The target is a DNA-binding MarR family transcriptional regulator from Actinomycetes.

Target sequence: MSTESDGPAVNEAVRTLLLLMPRLVGRAKRLPVPPALQGLDLAPRHLALLAHLEYDGPTSINELAARLEVAPTTVSLMVSELSRPGVLQRTADPADRRRRIIAIAPAYAAPIGEWLSGSASAWECVMRGLDPAERATVITALHAYEAALEQAGDQHRNAQLR

Starting nanobody, numbered sequentially along the chain: EVQLVESGGGLVQPGGSLRLSCAASGFTFDYYVMAWFRQAPGKEREFVAESFNETNTLYGASVVGRFTMSRDDSKNTVYLQMNSLRAEDTAVYYCAAGIITDSVDDFDYWGQGTLVTVSS

The two are predicted to dock like this:
Amino acid sequence: MSTESDGPAVNEAVRTLLLLMPRLVGRAKRLPVPPALQGLDLAPRHLALLAHLEYDGPTSINELAARLEVAPTTVSLMVSELSRPGVLQRTADPADRRRRIIAIAPAYAAPIGEWLSGSASAWECVMRGLDPAERATVITALHAYEAALEQAGDQHRNAQLR
Amino acid sequence: EVQLVESGGGLVQPGGSLRLSCAASGFTFDYYVMAWFRQAPGKEREFVAESFNETNTLYGASVVGRFTMSRDDSKNTVYLQMNSLRAEDTAVYYCAAGIITDSVDDFDYWGQGTLVTVSS
Repeated sequence: MSTESDGPAVNEAVRTLLLLMPRLVGRAKRLPVPPALQGLDLAPRHLALLAHLEYDGPTSINELAARLEVAPTTVSLMVSELSRPGVLQRTADPADRRRRIIAIAPAYAAPIGEWLSGSASAWECVMRGLDPAERATVITALHAYEAALEQAGDQHRNAQLR
Repeated sequence: EVQLVESGGGLVQPGGSLRLSCAASGFTFDYYVMAWFRQAPGKEREFVAESFNETNTLYGASVVGRFTMSRDDSKNTVYLQMNSLRAEDTAVYYCAAGIITDSVDDFDYWGQGTLVTVSS
């Protein structure tokens, strides 16, 4: 920690974050898996889908695709992968019986909640130490980084089309 | 080439039972939602049942409690057990297959149908 400043310089912060982010992903992936889930070959992409279902409840393929920023066909394949072991179920949409929604199957609700709670507890511990303005700063910065990455990807694709 | 071939249709008395089968080929069966639809003369096609996987099945309101759909992924086959049949169950029954979507009517492949007639 520098003794000369109230916080890191921009270049120091960038270096720290670039080195930290792959390590954070690795640590989250190594969180303990509950026994009920250990026989399943769940991949990191399934975690994101399951997290959305856990926190937002039953939802549609198209809404999951929008939330995960992937094609609907990609979501359909992930849902199929989770449906074969019985982790997900498909039900009628209460608002429109001609529509279908995807939910976590009742038998897997508790194990999936437990699996996700490790990351949720870690974030809760961190966020309790921050005030509301500091929480907003962290969240705003992460969203801004996500937008900047998307813009860089768009510029690359546009250069290839020219 | 995808093929869905229904069988087991026929004439049955009210209150009777009938079992339909649909043999599928030409696609990776366990990635597909399988469904049964029916169409009575002069009416729109009606959703009967769909099987998301071997343990998750949805039914149309008009058949719930009387019909049971099952699938056997090892045999690429789905079944429809129809019990307590009524005259209004008379229709051509179609097997359908599709990659999962949000819609009840968005199926990629359809069989030719098998006729079920319920009459006294």

Every structure and binding outcome here comes from prediction, and none has been measured.

## Design 1

Q: The starting nanobody is the first template for replacements. What does I99N in its CDR3 do?

A: Predicted affinity is lower. I99 only grazes the target's S76, while N99 grazes the target's R100 instead, and the binder's neighboring I100 stops packing against target R90. With so little direct contact, the isoleucine may matter mainly for shaping the loop. The template is kept.

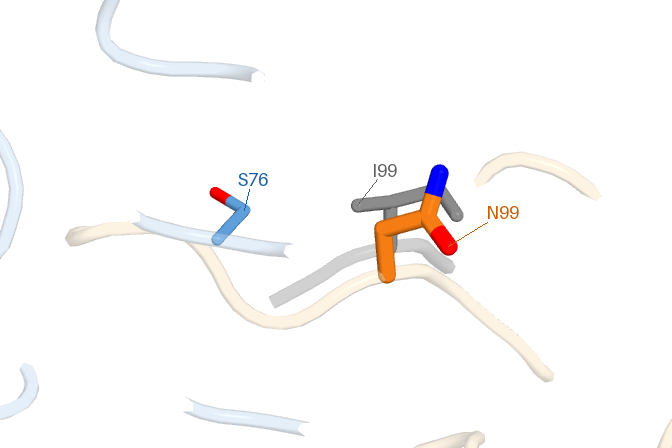
I99N near target S76, with the old side chain in gray, the new one in orange and the target in blue. Only one of the repeated predictions is pictured each time, with dashes for its possible hydrogen bonds; a bond that most other predictions lack is treated as absent in the text.

## Design 2

Q: How does the nanobody respond to E50I in CDR2?

A: Predicted affinity is much lower. E50 forms salt bridges with the target's R90 and R100, both on strands. The isoleucine variant cannot be placed reliably on the target, plausibly because a hydrocarbon side chain leaves these arginines without a countercharge. E50 stays.

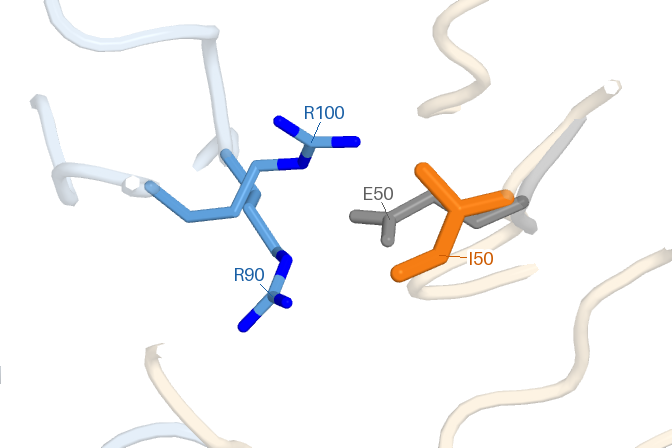
E50I overlaid on the template's pose, with target R90 and R100.

## Design 3

Q: What follows from S103N in CDR3?

A: Predicted affinity is essentially unchanged. S103 lies at the fringe of the target's R90 and R98, and asparagine adds only a glancing contact with target R99. Neither polar side chain appears to contribute much, and the template keeps serine.

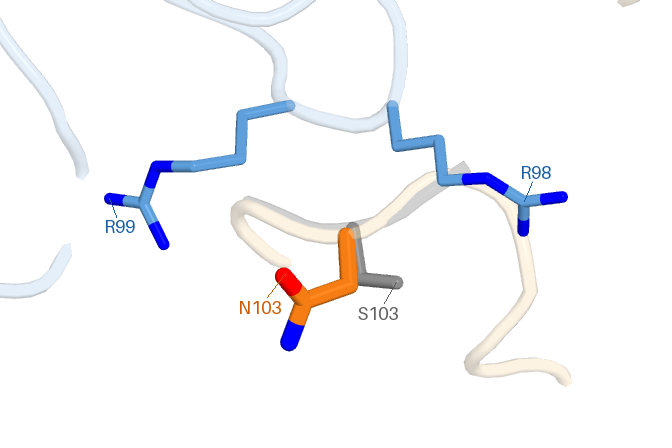
S103N beside target R98 and R99.

## Design 4

Q: What is the effect of D30Y in CDR1?

A: Predicted affinity stays about level. D30 packs against the target's helical R84 and forms a salt bridge with it, whereas tyrosine keeps only the packing. The binder's Y31 also loses its hold on R84, and its I100 comes off target R90. These contacts seem dispensable, but the replacement is not adopted.

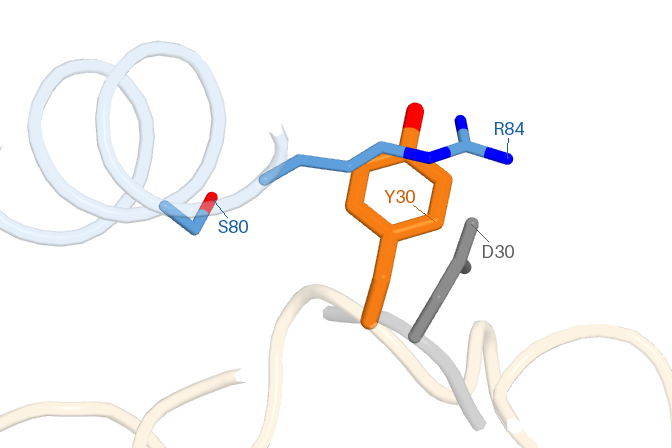
D30Y with target S80 and R84.

## Design 5

Q: How does N53V in CDR2 compare with the template?

A: Predicted affinity is higher. N53 packs against the target's S83 and hydrogen-bonds to its backbone. Valine gives up that bond but packs against both S83 and R84, suggesting that a compact nonpolar group suits this stretch of helix.

The surroundings shift too. The binder's V33 now rests on target R90, its F52 reaches target S80, and its I99 backbone bonds to target S76. Meanwhile, binder D30 and Y31 stop packing against R84, and Y31 loses its hydrogen bond there. The gain may reflect this broader resettling. The V53 design becomes the template.

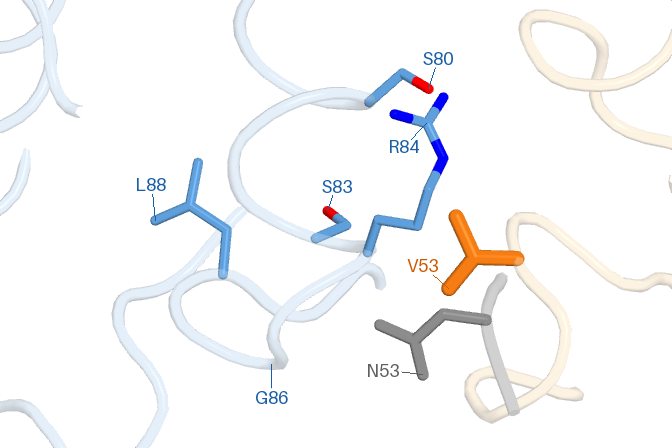
N53V among target S80, S83, R84, G86 and L88.

## Design 6

Q: With V53 in place, what does D30R do in CDR1?

A: Predicted affinity rises. In this template, D30 bonds to the target's R84 through its backbone and no longer forms a salt bridge. R30 keeps that bond and adds a backbone hydrogen bond to target S80. It also brings a positive charge close to R84, which would normally be unfavorable, so the contacts do not fully explain the gain. R30 joins V53 in the template.

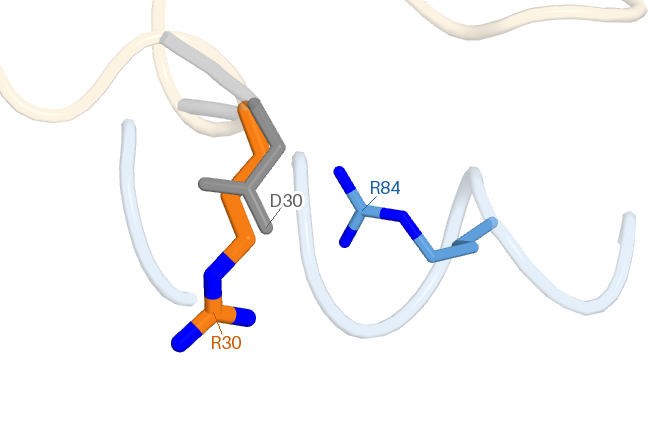
D30R next to target R84.

## Design 7

Q: Does L58I in CDR2 make a difference?

A: Predicted affinity hardly moves. Leucine packs against the target's T91 and R100, and isoleucine does the same while also reaching target R90. This strand surface seems to accept either nonpolar shape. The template retains L58.

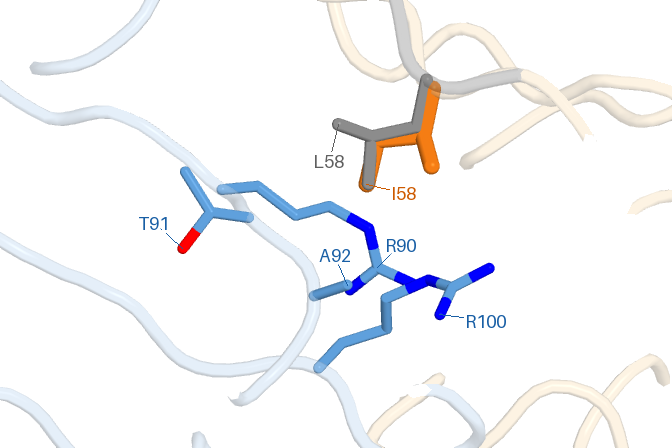
L58I against target R90, T91, A92 and R100.

## Design 8

Q: What happens with I100T in the binder's CDR3?

A: There is little change in predicted affinity. The binder's I100, which began against target S76, V79 and R90, packs in the current template against the target's helical P72 and T73. Threonine is smaller and more polar but likewise branched near the backbone, which may be why it keeps the same contacts. Isoleucine remains.

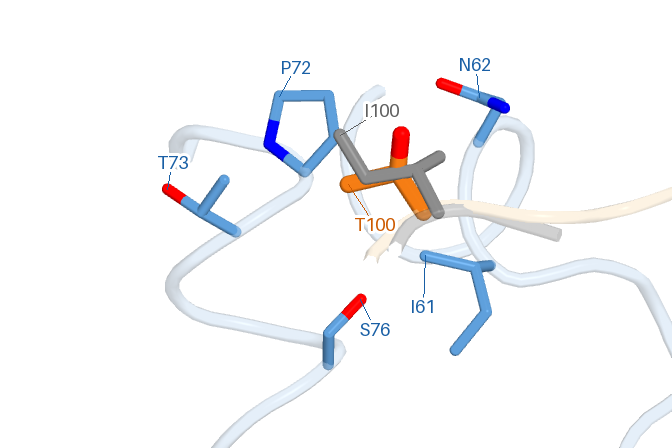
Binder I100T near target I61, N62, P72, T73 and S76.

## Design 9

Q: How does D102S in CDR3 fare?

A: Predicted affinity drops sharply. D102 packs against the target's S60 and I61, and hydrogen-bonds to the backbone of I61 and N62 as well as to the N62 side chain. Its own backbone pairs with that of target R100.

Serine keeps that pairing and the bond to the N62 side chain, but loses the rest. I61 and N62 begin a helix, where exposed backbone NH groups typically welcome a negative charge. Aspartate probably caps this helix in a way that short, neutral serine cannot, and it is retained.

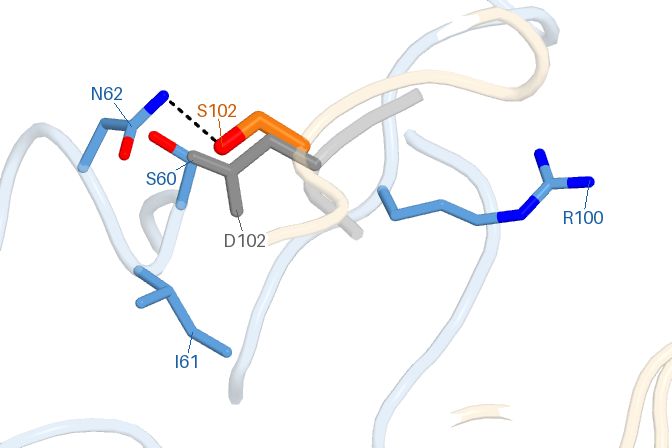
D102S with target S60, I61, N62 and R100.

## Design 10

Q: What does D102W do at the same CDR3 position?

A: Predicted affinity is far lower. No dependable binding arrangement emerges, so there are no new contacts to read. Tryptophan is bulky and lacks the oxygens with which aspartate accepts hydrogen bonds from the target's I61 and N62. Crowding, loss of the cap or both could be responsible. The template stands.

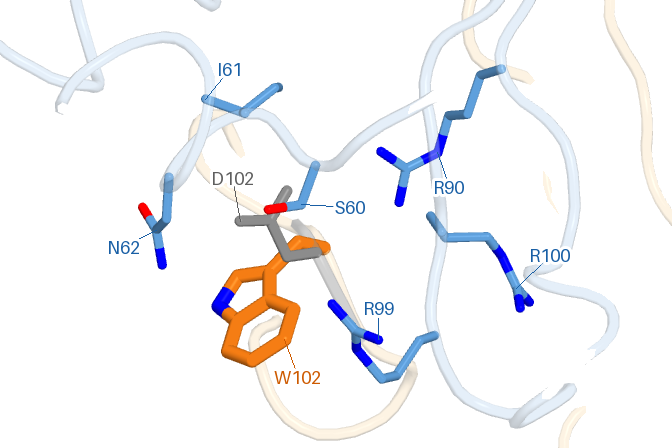
D102W amid target S60, I61, N62, R90, R99 and R100.

## Design 11

Q: Leucine is branched much like aspartate, so what comes of D102L?

A: The result is a much lower predicted affinity. L102 packs against the target's N62 and preserves the backbone pairing with target R100, but all of aspartate's side-chain hydrogen bonds disappear. The binder's R30 also loses its bond to target S80. Similar shape appears insufficient without the polar chemistry, and D102 stays.

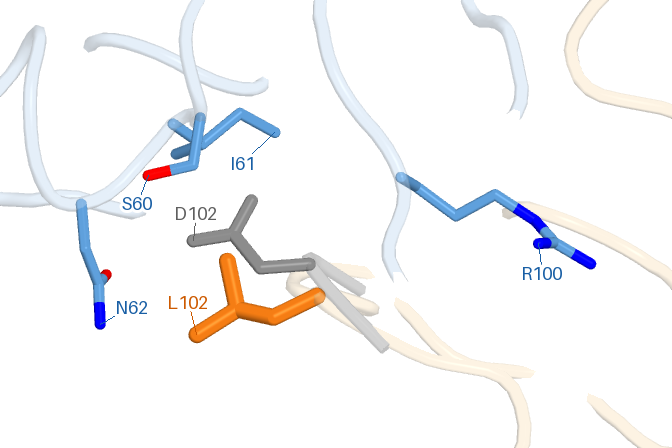
D102L beside target S60, I61, N62 and R100.

## Design 12

Q: What is the outcome of Y31H in CDR1?

A: Predicted affinity is about the same. Y31 now lies against the target's helical L77 and S80. The smaller histidine ring keeps only the L77 contact, and the binder's R30 loses its backbone bond to S80. Neither lost contact seems essential. Tyrosine remains in the template.

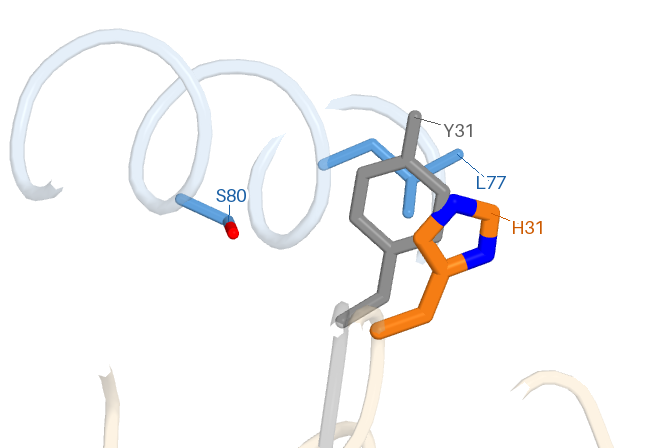
Y31H against target L77 and S80.

## Design 13

Q: How does Y31D, which puts an acid in CDR1, compare?

A: Predicted affinity holds steady. Aspartate keeps tyrosine's packing against the target's L77 and forms a salt bridge with target R84, while the binder's residues 30 and 31 both lose contact with target S80. The bridge may offset those losses, but histidine does as well without one, so this position may simply be permissive. Y31 is kept.

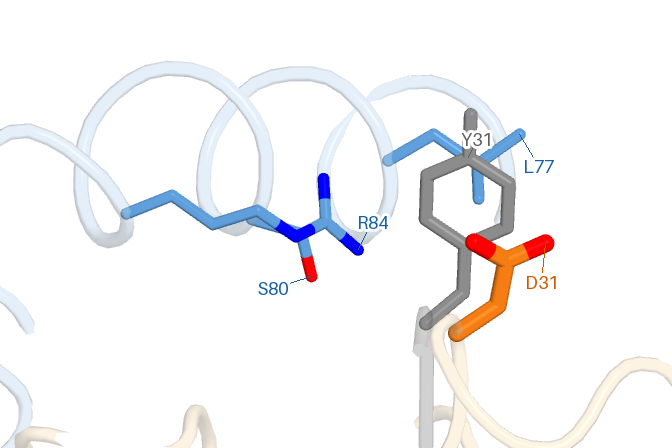
Y31D with target L77, S80 and R84.

## Design 14

Q: What does the replacement D102Q do in CDR3?

A: Predicted affinity falls steeply. Glutamine packs against the target's S60 and N62, hydrogen-bonds to S60 and the N62 backbone, and keeps the backbone pairing with target R100. It loses aspartate's contacts with target I61 and the bond to the N62 side chain.

Together with the serine, tryptophan and leucine variants, this suggests that the site needs aspartate's charge, its precise reach or both. The template is unchanged.

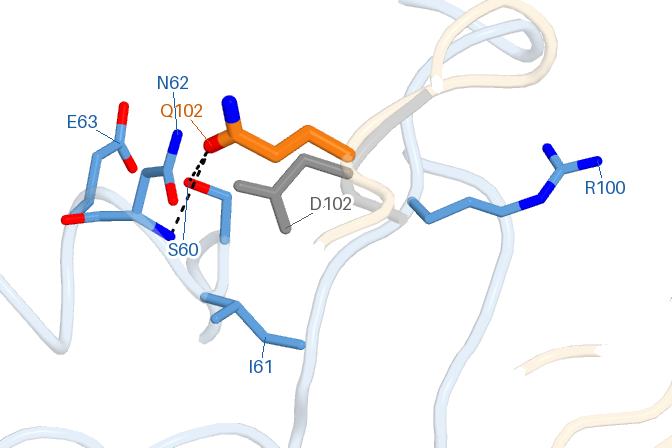
D102Q among target S60, I61, N62, E63 and R100.

## Design 15

Q: What follows when E50Q swaps an acid for an amide in CDR2?

A: Predicted affinity is far lower. The template's E50 forms salt bridges with the target's R90 and R100 and also packs against R100. Glutamine has nearly the same size and can still hydrogen-bond, yet the variant has no trustworthy placement on the target. As with isoleucine, the missing negative charge is the likely cause. E50 is retained.

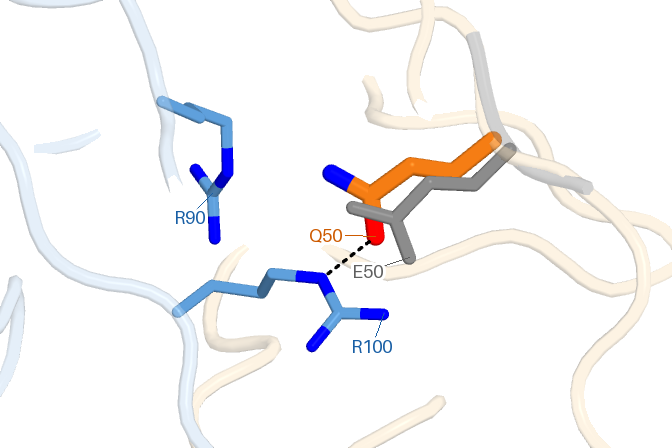
E50Q with target R90 and R100.

## Design 16

Q: Does R30K in CDR1 alter the picture?

A: Predicted affinity is effectively unchanged. Lysine keeps the backbone hydrogen bond to the target's R84, loses the one to target S80, and avoids arginine's close approach of like charges. The two basic residues seem interchangeable, which argues against the S80 bond alone explaining arginine's advantage over aspartate. R30 stays.

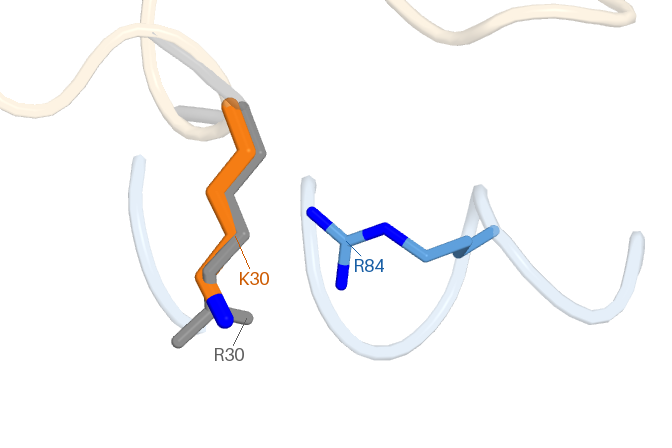
R30K next to target R84.

## Design 17

Q: What is the effect of T101K in CDR3?

A: Predicted affinity is lower. T101 hydrogen-bonds to the target's R90 through both backbone and side chain, while lysine keeps only the backbone bond. The binder's I100 gains contacts with target S76, V79 and S80, but its R30, Y31 and V33 lose contacts with target S80, L77 and R90, respectively. A long positive side chain probably suits the neighborhood of R90 less well than a small hydroxyl. T101 is kept.

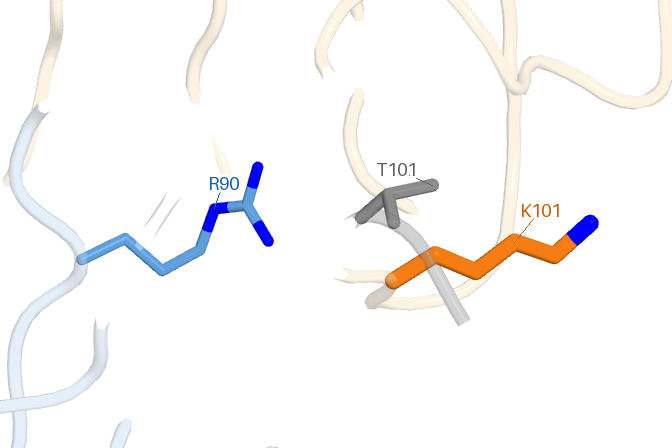
T101K beside target R90.

## What this target wants

The best design carries N53V and D30R. Its predicted affinity is much higher than the starting nanobody's, and its modelled interface is of moderate confidence.

Final sequence: EVQLVESGGGLVQPGGSLRLSCAASGFTFRYYVMAWFRQAPGKEREFVAESFVETNTLYGASVVGRFTMSRDDSKNTVYLQMNSLRAEDTAVYYCAAGIITDSVDDFDYWGQGTLVTVSS

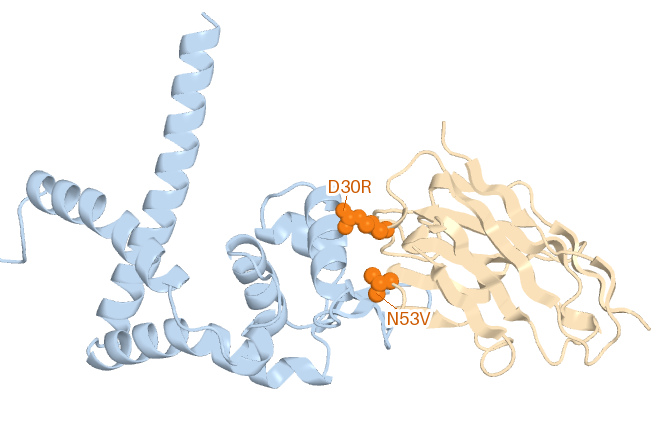
The final complex, with the target in pale blue, the binder in pale orange and the side chains that differ from the start as orange spheres.

Above all, the predictions favor two acids on the binder: E50 paired with the target's R90 and R100, and D102 at the helix start formed by target I61 and N62. Every replacement tried at either position greatly lowers predicted affinity, even polar glutamine.

Around these anchors, they favor compact, nonpolar valine at binder position 53 against target S83 and R84, and arginine or lysine at 30 alongside that valine. Threonine at 101 supplies a hydroxyl for target R90, and isoleucine at 99 may support CDR3. Binder positions 31, 58, 100 and 103 tolerate the replacements tried. The binder's V33, F52, N56, V104 and D105 also contact the target, but their preferences are untested.

The changes to avoid, on these predictions, are removing either anchoring acid, or placing lysine at binder position 101 or asparagine at 99. Charge pairing needs judging site by site, since an acid appears crucial between the target's R90 and R100 but brings no predicted advantage beside its R84.